# Mutating a minibinder against a PTS EIIB protein

Our target was a PTS EIIB type-5 domain-containing protein from Bacillota.

Target sequence: MDQPIVCISPGPRGWGIPLEVSISDKRRKIVCIAGGGIHPVAKRIAELSGGEAVDGFTTIVPDAETACVVVNCGGTLRLGLFPKKGLKTVNINPVSPSGPFAAFIKPGIYVSAVGLAQIQVKKEESP

Starting binder: GNPLLDRIVKRVFERLMEMGGLNEYQAAYEAEKLSEEFFLMLGPGSPEERERRYKRNQARLERMIYEAVERYKAQQ

Predicted starting complex, target first:
């Protein structure tokens, strides 16, 4: 009942509605593929959720273990690849749904323009 | 979005996955980089002109993909 829920809101000029991320024993990884190691956004989500931030460029994480994916993508492949797999996707870049898999990007699975200010713990959703 | 760029990036991603040696995240990252580089090389023009250049430059695209995989493997 005390498991934290991390709320990740779209930033200025961002797309989407707030995503809720929480972890479980098996689904604990915050996978970052932003292109420069583990981005502060991914670290913050992991810190607040109790999950583990992972550099997806160097470490393979099964989808079943992935709590969410953090990208810094300008609107091509990665934007829709992870929503297509059913994975919540956080984009640091403000881009709206686009790319070859745009049809899979729906409200509730993708949020953009995310900075540190957009990441908050939400404690009132226990029932 | 850009339909031709979308097709190129999807194709490059699928090709990288077929060749092996990269995990899915690496292949997705590299596919975006290679596709943007290749698309810029095609230059400006109408959709029809760009499609023609795309078709004419298939061998170059395949060389770019191959060389990237080899450079990647050599660094790992």
């Amino acid at each position: 009942m005390d498991q934290p829920i991390v709320c990740i809101s779209p930033g200025p000029r961002g797309w989407g509605i707030p995503l809720e991320v929480s972890i479980s024993d098996k689904r604990r990884k915050i996978v970052c593929i932003a292109g420069g190691g583990i981005h502060p956004v991914a670290k913050r989500i992991a810190e607040l959720s109790g999950g583990e931030a992972v550099d997806g460029f160097t470490t393979i994480v099964p989808d079943a273990e992935t709590a969410c994916v953090v990208v810094n993508c300008g609107g091509t492949l990665r934007l829709g690849l992870f929503p297509k797999k059913g994975l919540k996707t956080v984009n640091i870049n403000p881009v709206s749904p686009s790319g070859p898999f745009a049809a899979f990007i729906k409200p509730g699975i993708y949020v953009s323009a995310v900075g540190l200010a957009q990441i908050q713990v939400k404690k009132e959703e226990s029932p | 979005g850009n339909p031709l760029l979308d097709r190129i990036v999807k194709r490059v991603f699928e090709r990288l996955m077929e060749m092996g040696g990269l995990n899915e995240y690496q292949a997705a990252y590299e596919a975006e980089k290679l596709s943007e580089e290749f698309f810029l090389m095609l230059g400006p023009g109408s959709p029809e002109e760009r499609e023609r250049r795309y078709k004419r430059n298939q061998a170059r695209l395949e060389r770019m993909i191959y060389e990237a995989v080899e450079r990647y493997k050599a660094q790992q």

Every structure and binding outcome here was computed, and none was measured.

## 1. D6L+Q26Y+A28F

We begin with the starting binder as the baseline, the best design so far. Its D6 rested on target G99 and P100, its Q26 hydrogen-bonded to the backbone of target F57, and its A28 touched target R78.

This mutant was predicted to lose affinity. It had no reliable bound structure, so we can only suspect that the added rings crowded the interface.

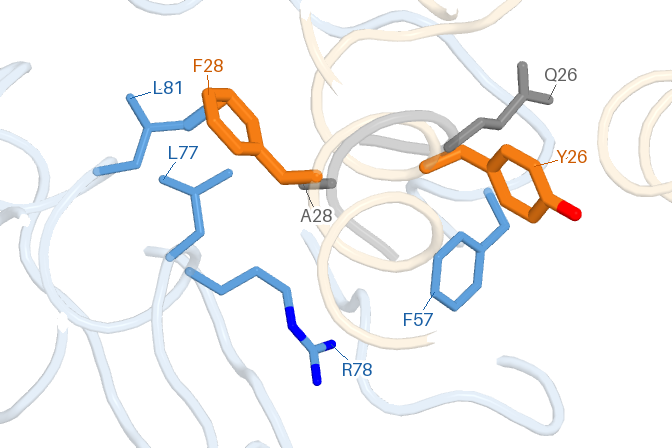
Binder A28F+Q26Y, with old side chains gray and new ones orange, near target F57, L77, R78 and L81 in blue. These views use one predicted model apiece and draw its polar contacts as dashes; the discussion ignores those that don't recur across predictions.

## 2. D6E+A28I+P44D

Binder D6 lay against target G99 and P100, and binder A28 against target R78, while the binder's loop residue P44 made no lasting contact.

Modelled binding was weaker than the baseline's. The mutant's placement was uncertain, though branched isoleucine may have fitted poorly in alanine's space.

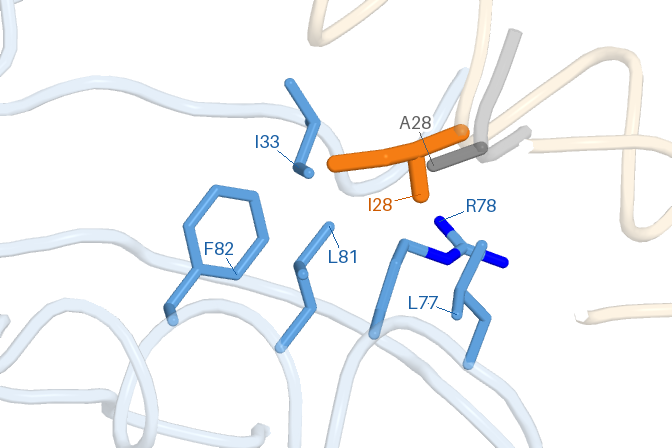
Binder A28I near target L77, R78, L81 and F82.

## 3. K10R+F13L+Y29M

Binder K10 touched target P100 and F101, F13 covered target L77 and L81, and Y29 met target F57 and R78.

In predicted binding, the advantage went to the baseline. No dependable complex emerged, perhaps because losing two aromatic rings left hydrophobic target surface uncovered.

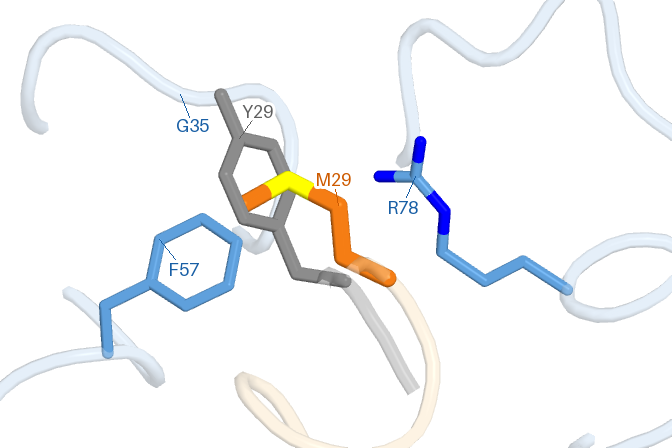
Binder Y29M near target G35, F57 and R78.

## 4. E32Y+E36P

Now consider binder E32. It hydrogen-bonded to the target's T76 and the backbone of its L77 and R78, and formed a salt bridge with that arginine. Binder E36 only grazed target T76.

The mutant was expected to bind less tightly, and its contacts were unresolved. Tyrosine lacks glutamate's charge and proline disrupts helices, so either could have been responsible.

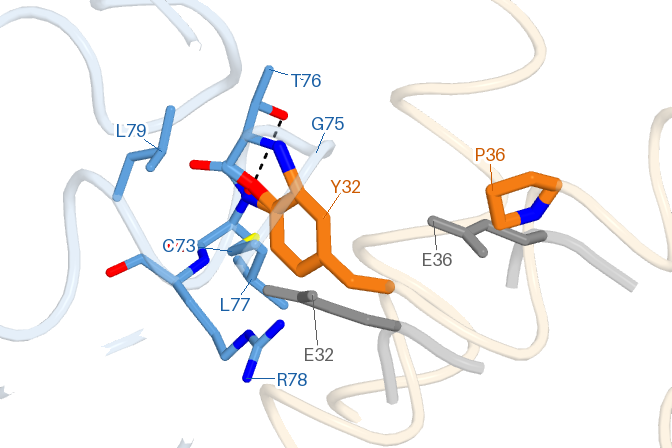
Binder E32Y+E36P near target T76, L77 and R78.

## 5. F13E+Y29L

The ring of binder F13 lay on target L77 and L81, and that of binder Y29 on target F57 and R78.

This was predicted to be a worse binder, with no convincing docked arrangement. Putting a charge against the target's leucines was plausibly costly, although Y29L may have contributed.

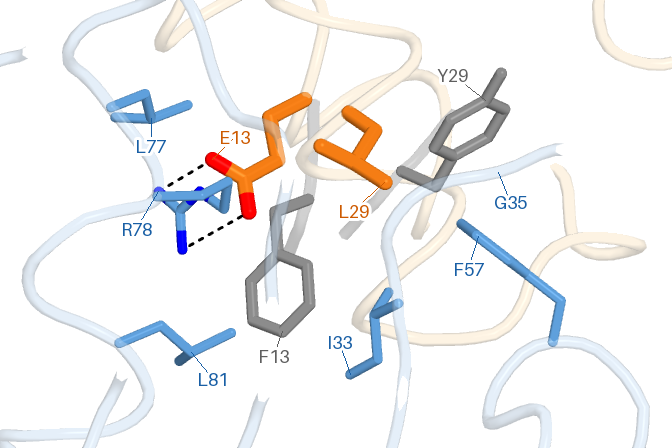
Binder F13E+Y29L near target F57, L77, R78 and L81.

## 6. Y25D+A28Y

Binder Y25 nestled among target V31, I33, G56 and F82, hydrogen-bonding to the backbone of target V61. Binder A28 touched target R78.

With these mutations, computed affinity fell, and the starting design remained the baseline. The complex was poorly defined, but aspartate probably suited that greasy pocket badly.

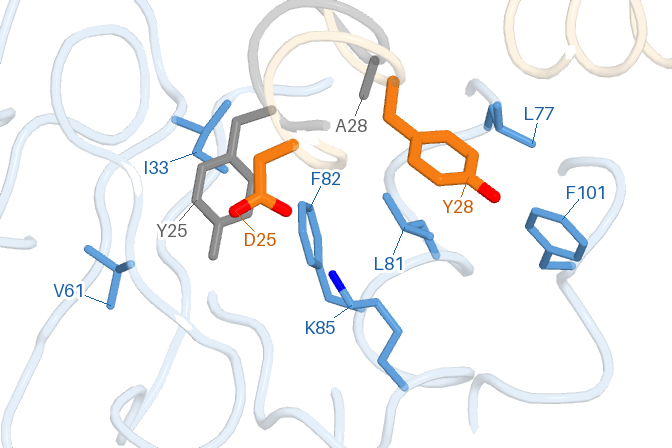
Binder Y25D+A28Y near target I33, V61, L81 and F82.

## 7. A59D+R63L

What about the binder's third helix? Neither A59 nor R63 made sustained contact with the target.

The mutant was predicted to gain affinity and became the baseline. The new residues had no steady target contact either, but binder E36 now settled on target T76, while binder A28 eased off target R78. These shifts did not clearly explain the gain; an indirect effect through the binder's fold was possible.

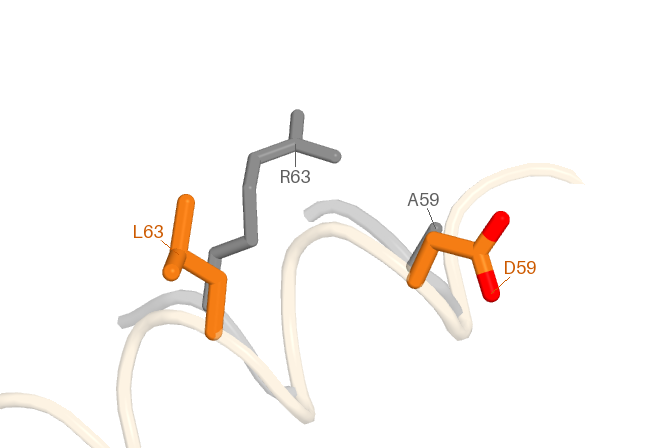
Binder A59D+R63L, with no target residue near enough to draw.

## 8. D6E+N23I+A28L

In this baseline, D6 still met target G99 and P100, the loop residue N23 touched target I60, and A28 just brushed target L77, R78 and L81.

Predicted binding was far weaker, and the mutant could not be placed reliably. Leucine may have crowded the interface, or isoleucine may have strained the binder's loop.

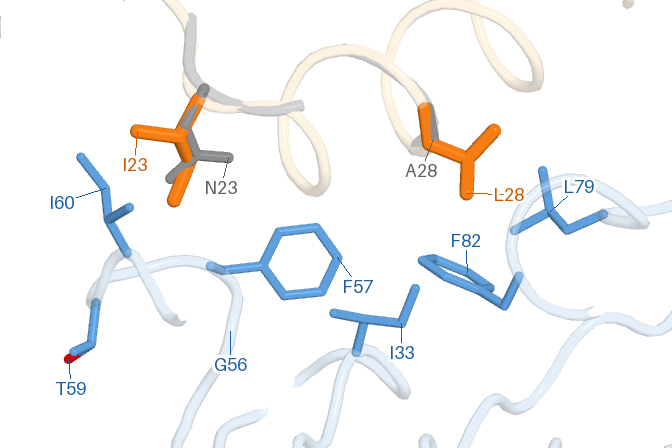
Binder N23I+A28L near target I33, F57, I60 and F82.

## 9. D6E+K10R+Y29R

Binder D6 and K10 lay along the target loop from G99 to F101, and binder Y29 leaned on target F57 and R78.

The baseline held a large advantage in computed binding. No trustworthy interface emerged, and one possible reason was repulsion between binder R29 and target R78.

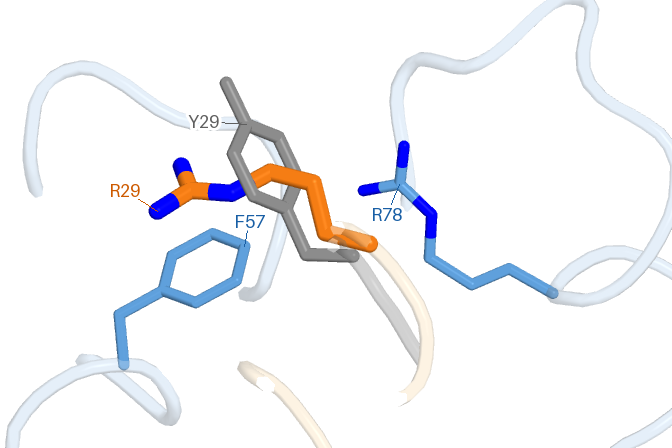
Binder Y29R near target F57 and R78.

## 10. D6E+Q26R

Binder D6 touched target G99 and P100, while binder Q26 both rested on target F57 and hydrogen-bonded to its backbone.

The mutant was modelled as binding less tightly. Binder E6 kept the old contacts and added a hydrogen bond to the backbone of target G99. Binder R26 still touched target F57 but lost the hydrogen bond, which may have outweighed that addition. Elsewhere, binder A28 returned to target R78, and binder E36 left target T76.

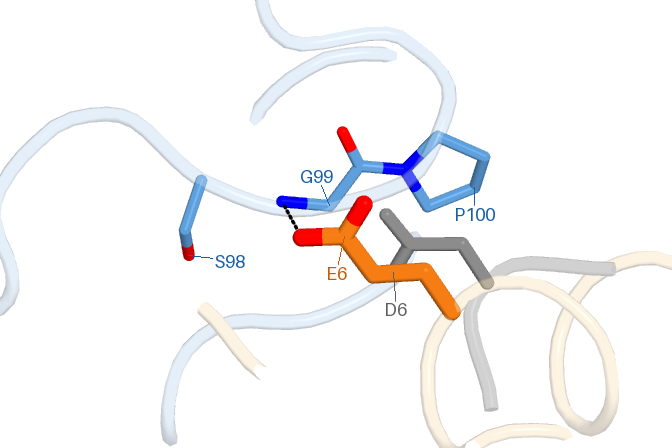
Binder D6E near target S98, G99 and P100.

## 11. L5S+K10M

In the binder's first helix, L5 sat against target T76, and K10 against target P100 and F101.

By prediction, this was a worse binder than the baseline. Methionine kept lysine's partners, but serine made no lasting contact, suggesting that leucine's bulk was useful. Again, binder A28 regained target R78 as binder E36 lost target T76.

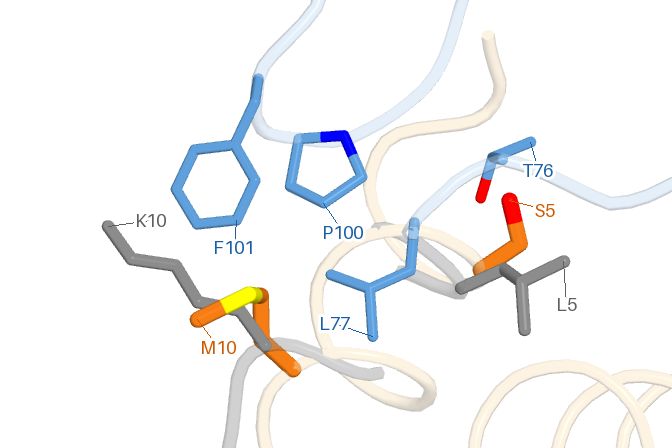
Binder L5S+K10M near target T76, L77, P100 and F101.

## 12. D6H+A28Q

Binder D6 contacted target G99 and P100, and binder A28 skimmed target L77, R78 and L81.

Here predicted affinity fell sharply, leaving no reliable contacts to inspect. Like every earlier replacement of binder A28, glutamine was larger and may have lacked room.

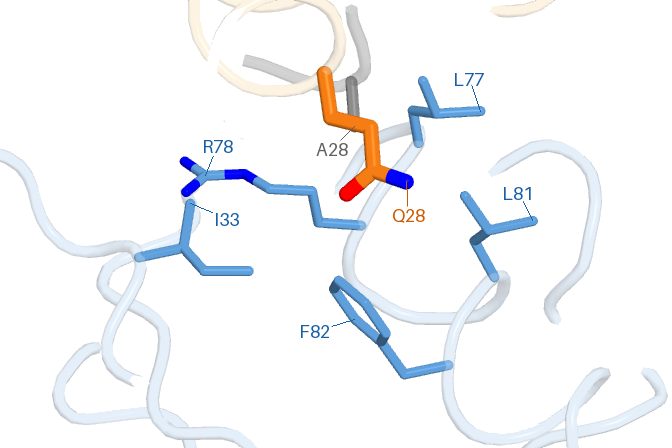
Binder A28Q near target L77, R78, L81 and F82.

## 13. D6E+A28I+E36K

Those same binder positions, facing target G99 and P100 and the patch around target R78, changed together with binder E36, which rested on target T76.

The mutant was predicted to lose a great deal of affinity, and its position was uncertain. Besides possible crowding by isoleucine, lysine may have brought unwelcome positive charge toward target R78.

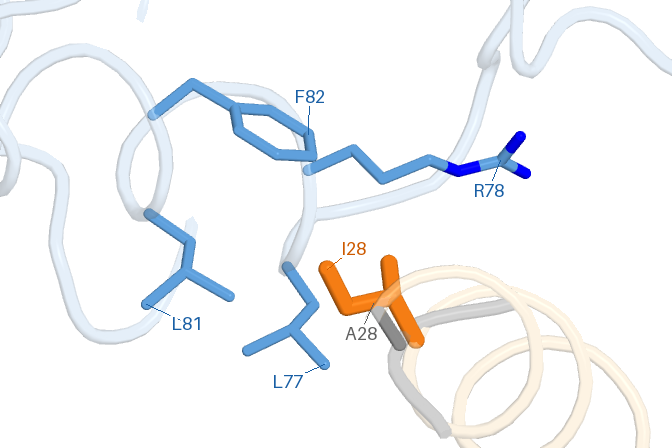
Binder A28I near target L77, R78, L81 and F82.

## 14. Y25E+Y29R

Binder Y25 occupied the pocket lined by target V31, I33 and F82, and binder Y29 covered target F57 and R78.

Computed binding was far weaker than the baseline's, with no credible complex. Charged side chains were probably poor substitutes for rings on this largely hydrophobic surface.

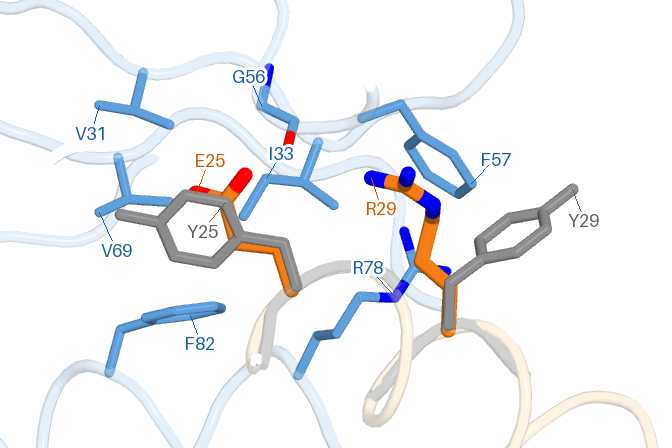
Binder Y25E+Y29R, laid onto the baseline's pose, near target V31, I33, F57, R78 and F82.

## 15. D6Y+R56K+M64L

Binder D6 lay on target G99 and P100, whereas R56 and M64, in the binder's third helix, had no consistent target partner.

In predicted binding, a large advantage went to the mutant, which became the baseline. Binder Y6 kept the same partners, and binder K56 and L64 gained none. Aromatic rings stack well on proline and glycine, a plausible explanation, although the third-helix mutations could also have contributed.

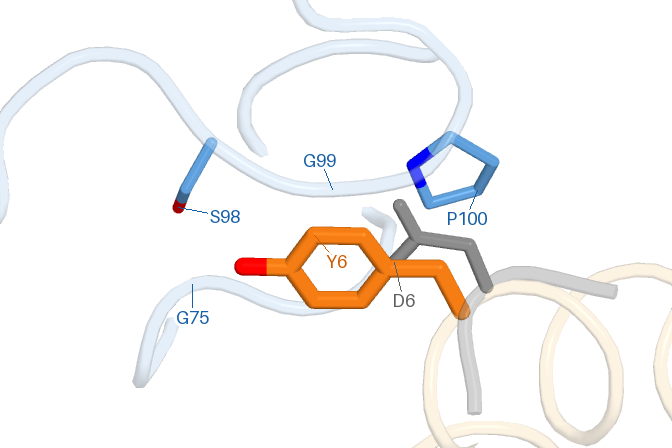
Binder D6Y near target G75, S98, G99 and P100.

## 16. Y25F+A28V+E32T

Binder Y25 filled its pocket, now including target I60, and hydrogen-bonded to the backbone of target V61. Binder A28 grazed target L77, R78 and L81. Binder E32 engaged the backbone of target L77 and R78 and paired with that arginine's charge.

The mutant was expected to bind far less tightly and had no well-defined placement. Phenylalanine lacks tyrosine's hydroxyl, valine adds bulk, and threonine is short and uncharged; any of these could have mattered.

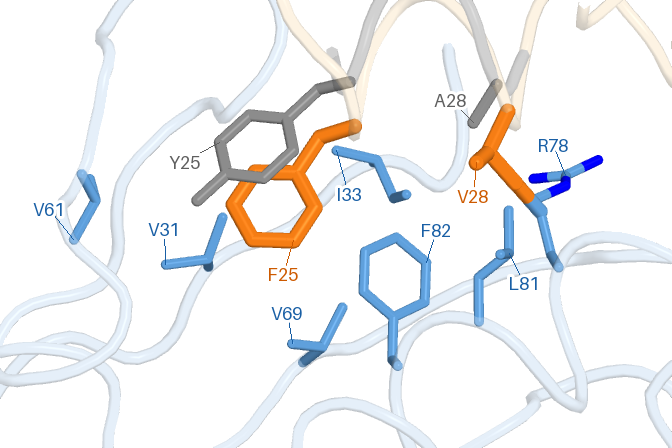
Binder Y25F+A28V near target V31, I33, V61, R78 and F82.

## What this target wanted

The best design came from mutant 15 and carried D6Y+R56K+A59D+R63L+M64L. Its predicted binding was far better than the starting design's, and its interface was modelled confidently.

Final sequence: GNPLLYRIVKRVFERLMEMGGLNEYQAAYEAEKLSEEFFLMLGPGSPEERERRYKKNQDRLELLIYEAVERYKAQQ

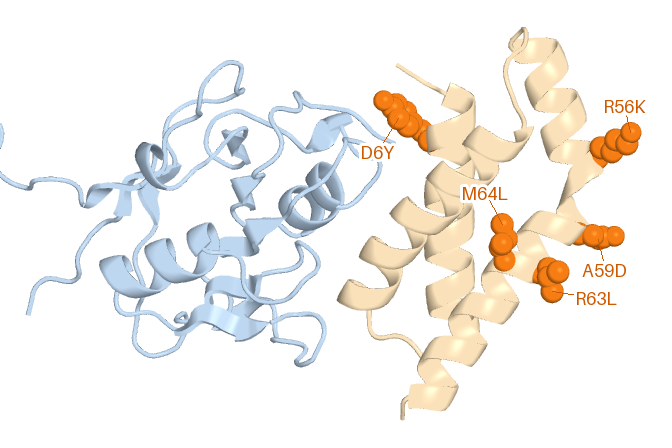
The final complex, with the target pale blue, the binder pale orange and side chains changed from the start as orange spheres.

So what did the predictions favor? On the binder's first helix, they favored an aromatic Y6 and a long K10 against the loop around target P100, with hydrophobic L5, V9 and F13 over target T76, L77 and L81.

On the binder's second helix, they favored tyrosine at 25, filling the pocket and reaching the backbone of target V61, and an aromatic Y29 over target F57 and R78. Binder Q26 supplied an amide for the backbone of target F57, and the binder's acidic E24, E32 and E36 met target K85, R78 and T76, respectively.

The predictions disfavored mutants that enlarged binder A28, replaced its aromatic neighbors F13, Y25 or Y29, or removed the charge of binder E32. Both improvements included third-helix mutations away from the interface. Because mutations always came in groups, each of these preferences remained an inference.